Mutations in a minibinder against urease accessory protein UreF

The target is the urease accessory protein UreF from Kribbella, or possibly one domain of it. The binder is a minibinder of 87 residues.

Target sequence: MSTAELVALMLTDGRLPTGGHTQSAGLEPAVRAGLGADGKQLADVTTYARDRLHTVTRVEAAVAVLARYITHSHQSEGLRLVEGAWAARTSSQVLRGVSRRQGRAYLRLAGRVWPEVLEHLQADSEVPRPIVIGVIGAVTGLSAEQVARIIAYDDVQSVVSASLKLLPVDPAEAATWLAGLHDDIEELVADVSPLTDIEKIPANGAPLIDQFAQNHATERMRLFHA

Starting binder sequence: MKVLLLFRYQKGNKQYYGVKLITLEELEEILKKVKKHFTKVYYEKGEDGILSLFFSNEEELLELMVDVSYNSKEVKEKAEKIMKKFA

Predicted complex (target, then binder):
């Protein structure tokens, strides 16, 4: 029996002090632009989450898988190159800032719980969340699949959880949305978990998600930070 | 002293990405060649320490980004001065 499954459960737990309660995964600006206004909340929210799984979230999951691999192989400056590949695929400075802020929170926690992480990442660094999760995965024994699943599940869960505050939805119905996205999550996991080459990280862009993030960062009356 | 060069190049339906450690001298040489090829340029300084030049023409988009977040203040200032020269 590996403790890896317990680590994975812990990393997706919304009660960890990682700032997850302030995240809508971009849903708030999408709602302000009209998502869900036609009374089709189930279709709109799940379509939005699925679009993320094909674009921004797939990039981050692949980055986490690569960070795990690089950590195991002790490649000189490899994590900096993975971060560069992530940054090149995340053109919005607002989205980069969100991921770096999340990464700082995860690293602060990880330095206390799994100190070996600090052999690979400096405690005061602002690396993005997927890199921190990948390094945690390497030192705690998570598989590439588990690391990718953590990223994808956390993203979908953030969208679903935020919908309860932003849209007139039944919490039980929102839970069926999450369950209904399991196949999409596993497709992402299967796609990115074999990756070992930085150049093969997905490059699918999401221009509307990028624009929503830029607009959201300047809004005066927002419920979420991102 | 090296900085991390990031690029995203798009022509038609194809996109190319790259990451490379380069010197400030190499950065300036690259920018001289790139500027001659494109008709529009836009500069952006990210709060995360990434300096960006967005080059375009009717057929192509090239984003050149320099990540100086791990560099000294002196290197950051020199890199920014070089990038702004081509804005």
């Amino acid at each position: 029996m590996s403790t890896a499954e317990l680590v994975a459960l812990m990393l997706t737990d919304g009660r960890l002090p990682t700032g997850g309660h302030t995240q809508s995964a971009g849903l708030e600006p999408a709602v302000r632009a009209g998502l869900g206004a036609d009374g089709k909340q189930l279709a709109d929210v799940t379509t939005y989450a699925r679009d993320r799984l094909h674009t921004v979230t797939r990039v981050e999951a692949a980055v986490a898988v690569l960070a795990r691999y690089i950590t195991h192989s002790h490649q000189s400056e490899g994590l900096r190159l993975v971060e560069g590949a992530w940054a090149a695929r995340t053109s919005s400075q607002v989205l980069r800032g969100v991921s770096r802020r999340q990464g700082r929170a995860y690293l602060r926690l990880a330095g206390r719980v799994w100190p070996e992480v600090l052999e690979h990442l400096q405690a005061d660094s602002e690396v993005p969340r997927p890199i921190v999760i990948g390094v945690i995965g390497a030192v705690t024994g998570l598989s590439a699949e588990q690391v990718a699943r953590i990223i994808a599940y956390d993203d979908v869960q953030s969208v679903v959880s935020a919908s309860l505050k932003l849209l007139p939805v039944d919490p039980a119905e929102a839970a069926t949305w999450l369950a209904g996205l399991h196949d999409d999550i596993e497709e992402l996991v299967a796609d990115v978990s074999p990756l070992t080459d930085i150049e093969k990280i997905p490059a699918n862009g999401a221009p509307l998600i990028d624009q929503f993030a830029q607009n959201h960062a300047t809004e005066r009356m927002r419920l979420f930070h991102a | 002293m090296k900085v991390l060069l990031l690029f995203r190049y798009q022509k038609g339906n194809k996109q190319y990405y790259g990451v490379k450690l380069i010197t400030l001298e190499e950065l300036e040489e690259i920018l001289k060649k790139v500027k001659k090829h494109f008709t529009k340029v836009y500069y952006e300084k990210g709060e995360d320490g990434i300096l960006s030049l967005f080059f375009s023409n009717e057929e192509e988009l090239l984003e050149l980004m320099v990540d100086v977040s791990y560099n000294s203040k002196e290197v950051k200032e020199k890199a920014e001065k070089i990038m702004k020269k081509f804005a």

The site on the target is mostly helical. R80, L81, E83, G84, A85, A87, A88, R89, Q93, R96 and R100 lie in helices, while S91, V127, A203, N204 and G205 lie in loops. Every structure and outcome here is computed, and none is confirmed by experiment.

Each round makes one mutation in the best binder so far, called the reference. The first reference is the starting design, which has no reliably predicted placement on the target.

How does Y to K at position 17, in the binder's second strand, affect the design? It probably underperforms the reference. The mutation trades an aromatic ring for a flexible, positively charged chain. Neither version can be placed on the target with confidence, so contacts cannot explain the decline. Y17 stays.

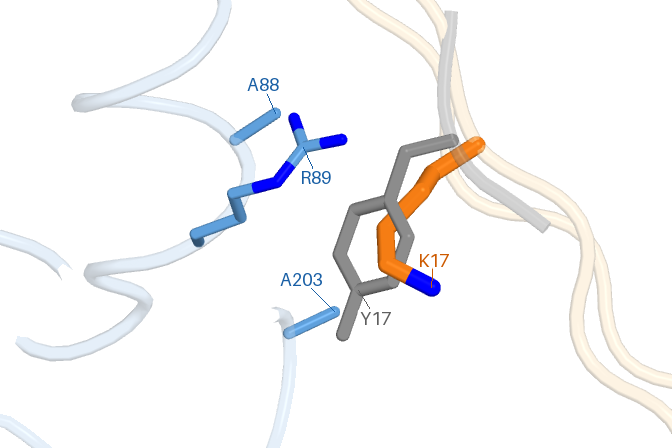
Y to K at binder position 17, with the old side chain in gray, the new one in orange and target residues A88, R89 and A203 in blue. These views use one predicted model apiece and draw its polar contacts as dashes; the discussion ignores those that don't recur across predictions.

If R to S at position 8 were made in the first strand, would the binder lose its grip? No, its predicted grip would tighten greatly. The binder now takes up a definite position, with S8 just brushing target A88. So light a contact is unlikely to account for the gain. More plausibly, the long, positive arginine is an obstacle near a site already rich in arginines, and a small serine lets the surfaces meet. S8 is carried forward in the new reference.

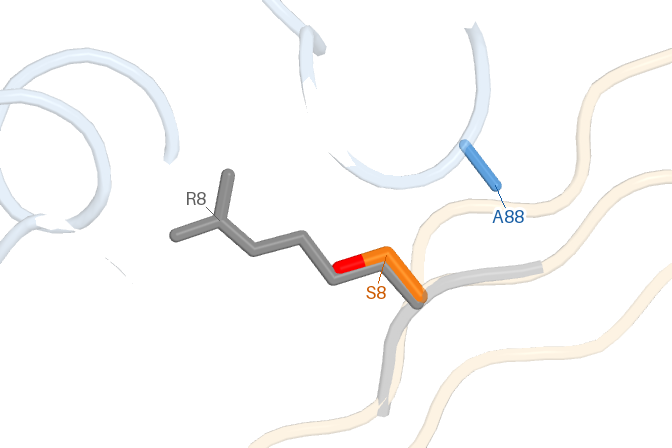
R to S at binder position 8 near target A88, with the old binder laid onto the new pose.

Is L to E at position 21, in the second strand, predicted to improve on the reference? Yes, it is an improvement. L21 only grazes target R80, and E21 has no consistent contact in this variant, so direct contacts do not settle the reason. A negative side chain may simply suit the surroundings of positive R80 better than a hydrophobic one. E21 joins S8 in the reference.

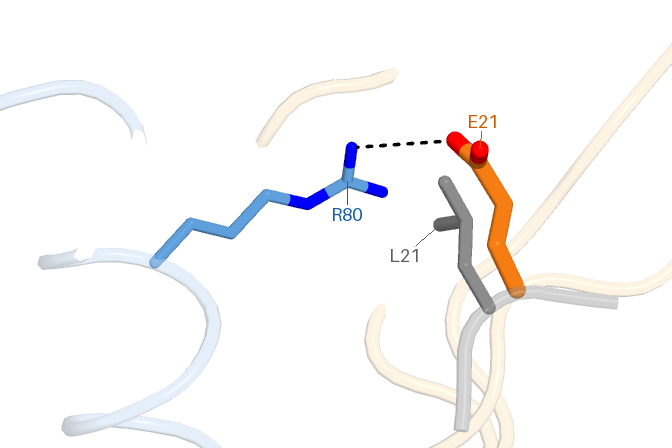
L to E at binder position 21, shown with target R80.

Is the binder improved by M to R at position 65, in the fifth strand? It appears not, as predicted binding worsens sharply. M65 rests against target A88. R65 keeps that contact and adds hydrogen bonds to the backbone of target A87 and A88, but it also brings its positive charge close to target R96, and the binder moves on the site. Repulsion and the cost of burying a charge probably outweigh the new bonds. The reference keeps M65.

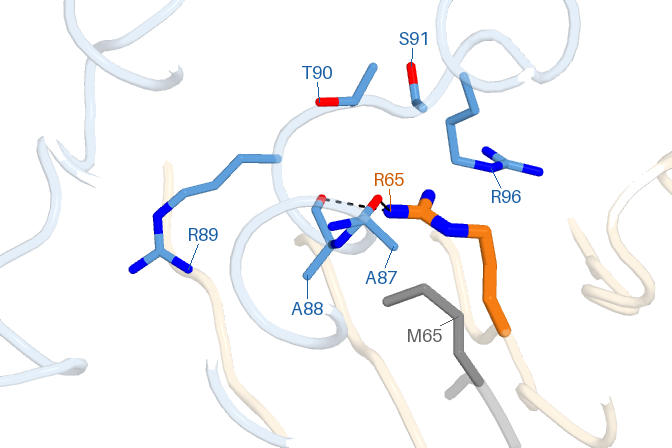
M to R at binder position 65, with target residues including A87, A88 and R96.

What does S to K at position 56, in the fourth strand, do to the design? It probably matches the reference. Neither serine nor lysine is in steady contact with the target. Elsewhere, binder E44 loses a hydrogen bond to target Q93 at no evident cost, which suggests that this bond contributes little. The mutation is not adopted.

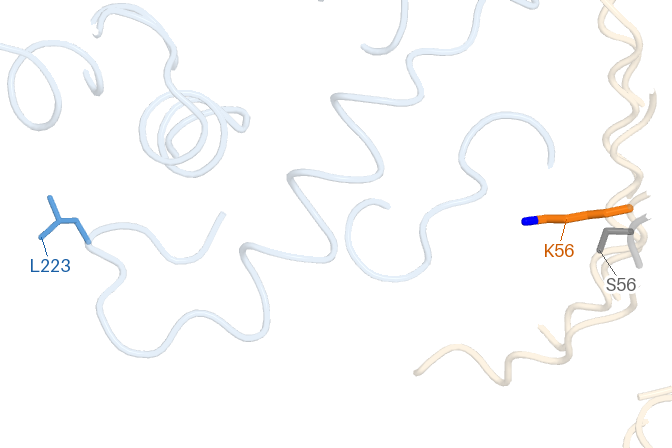
S to K at binder position 56, shown with target L223.

Would L to G at position 4, in the first strand, loosen the binder's hold? Yes, its modelled hold would be far looser. L4 lies against target R80, whose long side chain offers a hydrocarbon surface as well as a charge. With G4, the binder's placement becomes uncertain. Glycine has no side chain to supply that packing and tends to destabilize strands, and either effect could contribute. L4 remains.

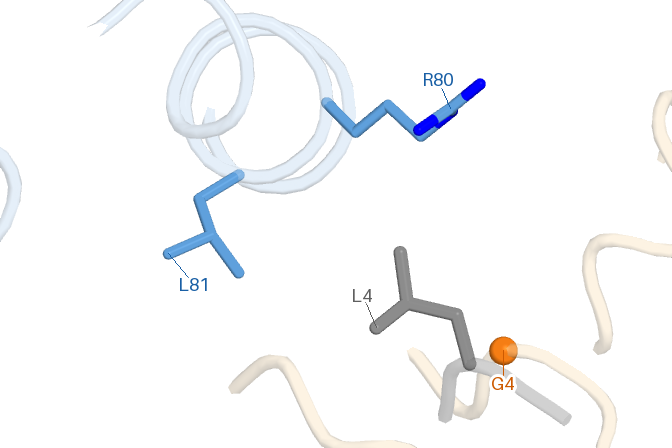
L to G at binder position 4, shown with target R80 and L81.

Is M to I at position 65 expected to be an advance on the reference? No, it is a large step backward. Methionine's contact with target A88 gives way to a complex that cannot be modelled reliably. Isoleucine is also hydrophobic, but it is shorter and branches next to the backbone. Together with the arginine result, this suggests that the position needs reach and flexibility without a charge. M65 is retained.

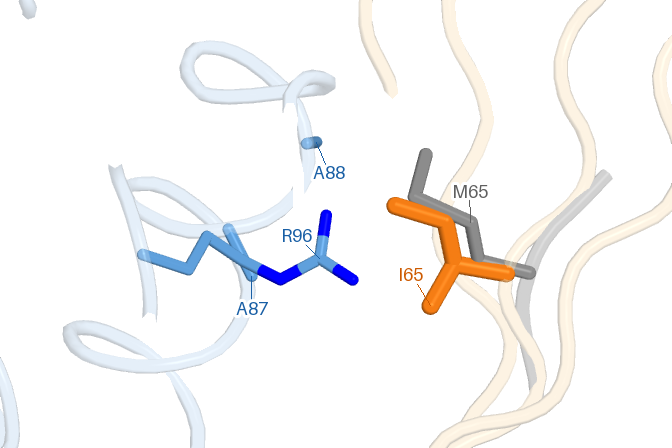
M to I at binder position 65 near target A87, A88 and R96, with the variant laid onto the earlier design's pose.

Does D to A at position 48, in a loop, help the binder? Apparently not, since computed binding is far worse. D48 forms salt bridges with target R96 and R100 and also leans against R100. Alanine cannot pair with either charge, and the variant has no well-defined position on the target. The aspartate therefore looks like an anchor for this loop, and it stays.

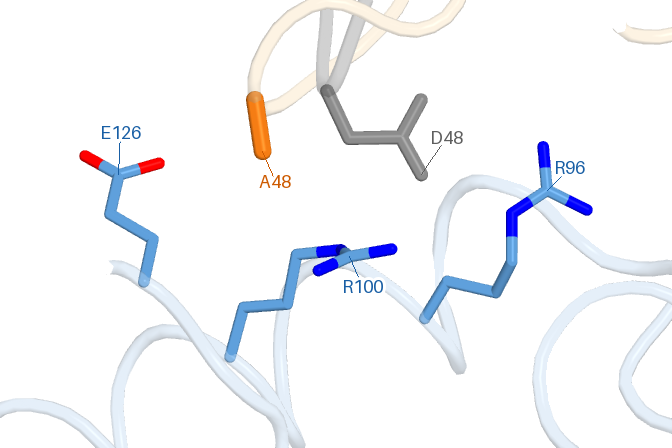
D to A at binder position 48, shown with target R96, R100 and E126.

How does the design fare with L to S at position 61, in the fifth strand? It probably performs about as well as the reference. Neither the hydrophobic leucine nor the small, polar serine keeps up a contact with the target, which may be why so different a side chain matters so little. The reference is unchanged.

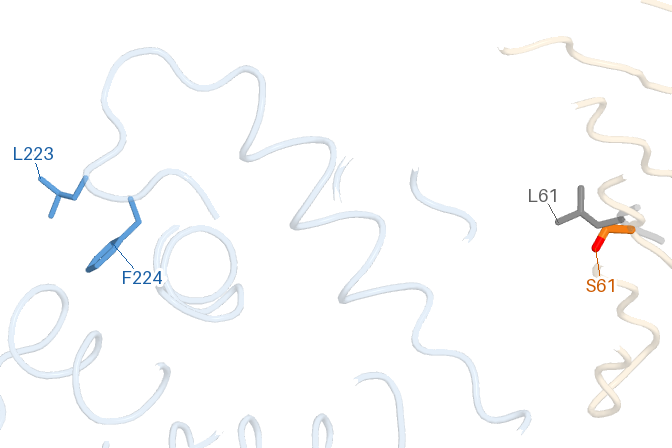
L to S at binder position 61, shown with target L223 and F224.

If the binder carried E to K at position 47, in a loop, would it lose grip? No, its predicted grip would stay about the same. Both E47 and K47 form a hydrogen bond to target Q93 through their own backbone. That bond needs no particular side chain, which probably explains why reversing the charge is tolerated. E47 is left in place.

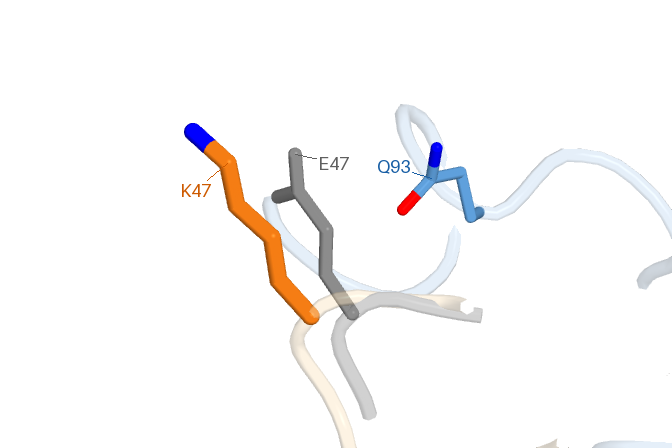
E to K at binder position 47, shown with target Q93.

Is E to W at position 63, in the fifth strand, predicted to beat the reference? No, it is a step backward. E63 only skims target S91, whereas W63 presses against it. The fuller contact brings no benefit, perhaps because a bulky aromatic ring is a poor partner for a small, polar loop residue. E63 is kept.

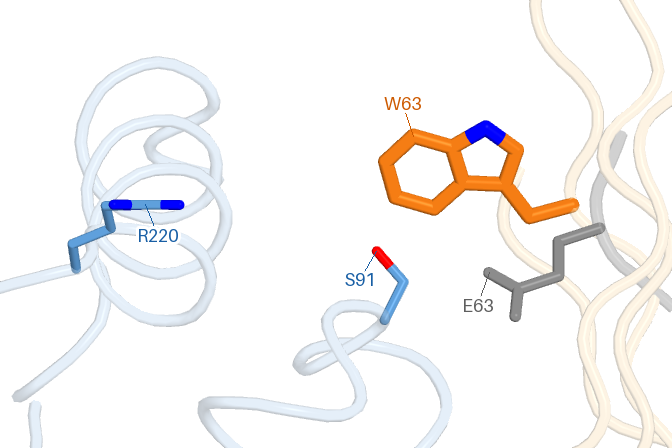
E to W at binder position 63, shown with target S91 and R220.

Does the binder benefit from G to T at position 46, in the third strand? It seems not, for modelled binding worsens. G46 makes only slight contact with target Q93. T46 packs against that residue, but the binder shifts and its E44 no longer rests on Q93. The added side chain probably takes up room that the original fit requires. G46 remains.

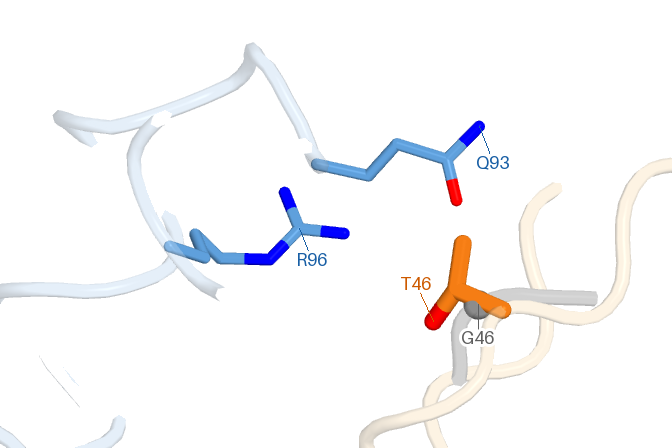
G to T at binder position 46, shown with target Q93 and R96.

What is the effect of I to Y at position 50, in the fourth strand? The variant probably falls far short of the reference. I50 sits against target R96. Y50 keeps that contact, reaches target A87 and forms a hydrogen bond to target R100. These added contacts do not explain the loss, though the larger, more polar side chain may fit the space poorly. I50 stays.

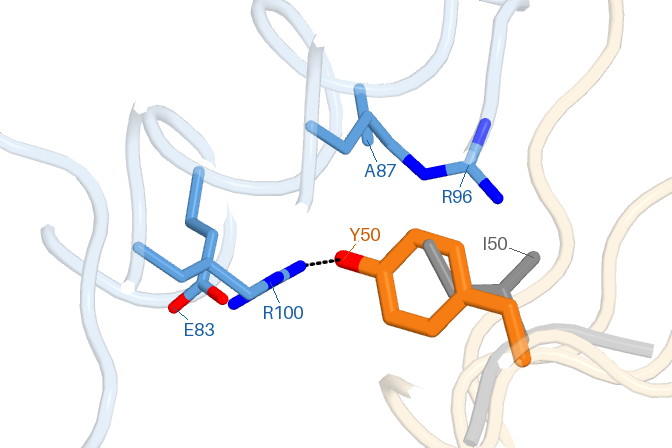
I to Y at binder position 50, shown with target E83, A87, R96 and R100.

Would I to S at position 50 weaken the binder's grip? Yes, its expected grip would loosen greatly. Where isoleucine lies along target R96, serine leaves the binder without a dependable placement. A small, polar side chain probably cannot replace that hydrophobic surface, and the tyrosine result suggests that bulk alone is not enough either. The mutation is dropped.

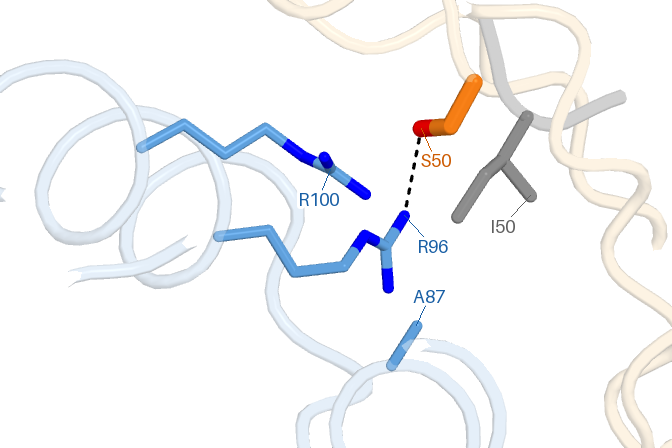
I to S at binder position 50, shown with target A87, R96 and R100.

Do the predictions put F to V at position 7, in the first strand, ahead of the reference? Yes, it is an improvement. Both side chains make only marginal contact with target A88, but elsewhere binder E63 gains a hydrogen bond to target S91. The effect is probably indirect: valine is smaller and well suited to strands, and it may let the sheet settle more favorably. V7 is carried forward with S8 and E21.

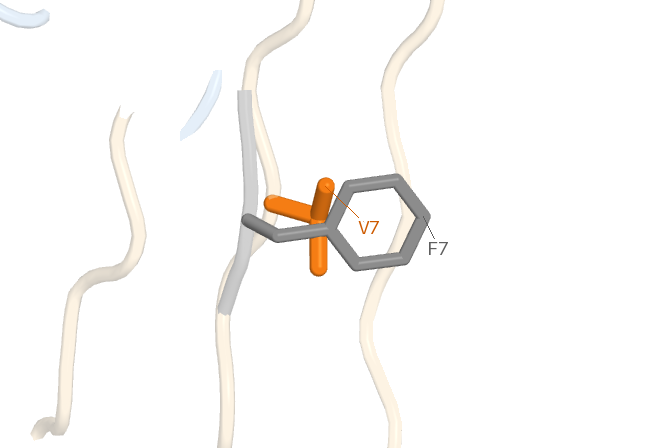
F to V at binder position 7, with no target residue close enough to be drawn.

Is the binder improved by V to T at position 19, in the second strand? It appears not, as predicted binding drops steeply. V19 covers target G84 and A85, while T19 keeps only G84. Binder L6 also loses its packing against target A87, and binder E63 its hydrogen bond to target S91. Threonine has nearly the shape of valine, so the likely cause is its hydroxyl, which is costly to bury against a nonpolar patch. V19 is retained.

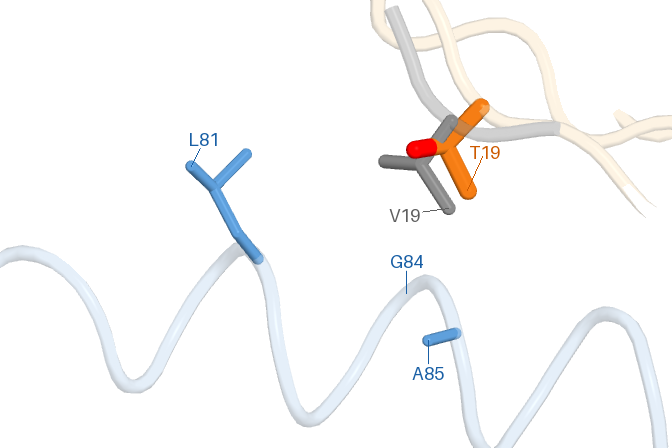
V to T at binder position 19, shown with target L81, G84 and A85.

How does I to Q at position 50 compare with the reference? It probably underperforms by a wide margin. I50 packs against target R96, but with Q50 the binder cannot be confidently positioned. Tyrosine, serine and glutamine differ in size, yet all carry a polar group and all fare far worse, which points to a need for a compact hydrophobic side chain. I50 is kept.

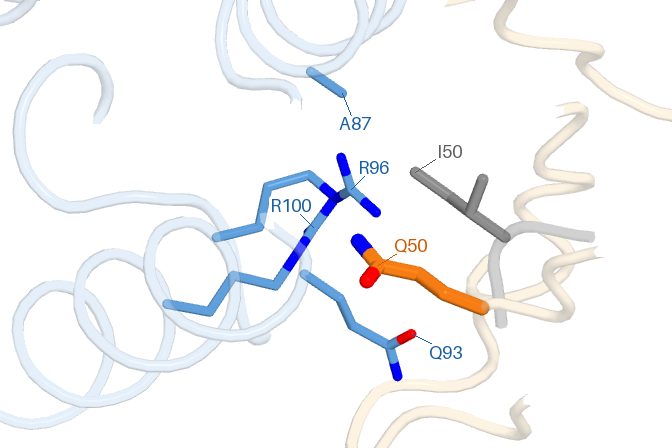
I to Q at binder position 50, shown with target A87, Q93, R96 and R100.

The best design overall carries F to V at position 7, R to S at position 8 and L to E at position 21. It ranks far above the starting design, and its interface is predicted with confidence.

Final binder sequence: MKVLLLVSYQKGNKQYYGVKEITLEELEEILKKVKKHFTKVYYEKGEDGILSLFFSNEEELLELMVDVSYNSKEVKEKAEKIMKKFA

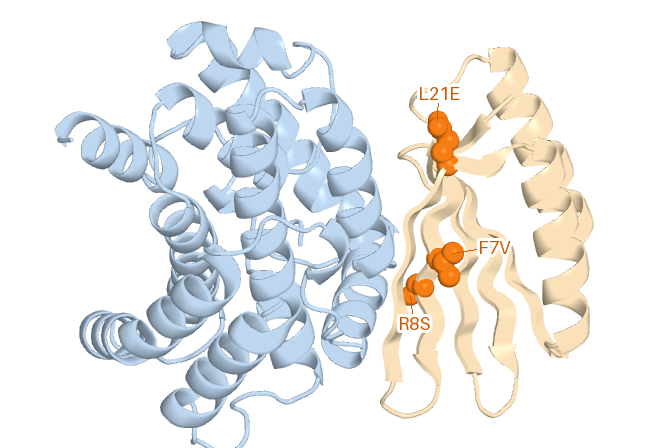
The whole final complex, with the target in pale blue, the binder in pale orange and the side chains that differ from the start as orange spheres.

Against this target, the predictions favor hydrophobic side chains laid over the small residues of the helical site. Binder V19 covers target G84 and A85, and binder M65 meets target A88, with even close substitutes faring much worse at both positions. Binder L6 lies on target G84, A87 and A88, and the aromatic binder Y17 on target A88, R89 and A203.

Around that patch, the predictions favor meeting the target's arginines with both hydrocarbon and negative charge. In the final model, binder L4 packs against target R80 while binder E21 forms a salt bridge with it. Likewise, binder I50 packs against target R96 while binder D48 pairs with target R96 and R100. Polar contacts complete the interface, with hydrogen bonds from binder E63, Y70 and Q15 to target S91, E83 and the backbone of G205, respectively, though binder positions 70 and 15 are untested.

The predictions also favor small side chains at binder positions 8 and 46, and valine over phenylalanine at 7, while the mutations tried at 47, 56 and 61 make little difference. They argue against positive charge at binder positions 8, 17 and 65, polar groups at 19 and 50, early branching at 65, a bulky ring at 63, and stripping away the side chain of L4 or the charge of D48.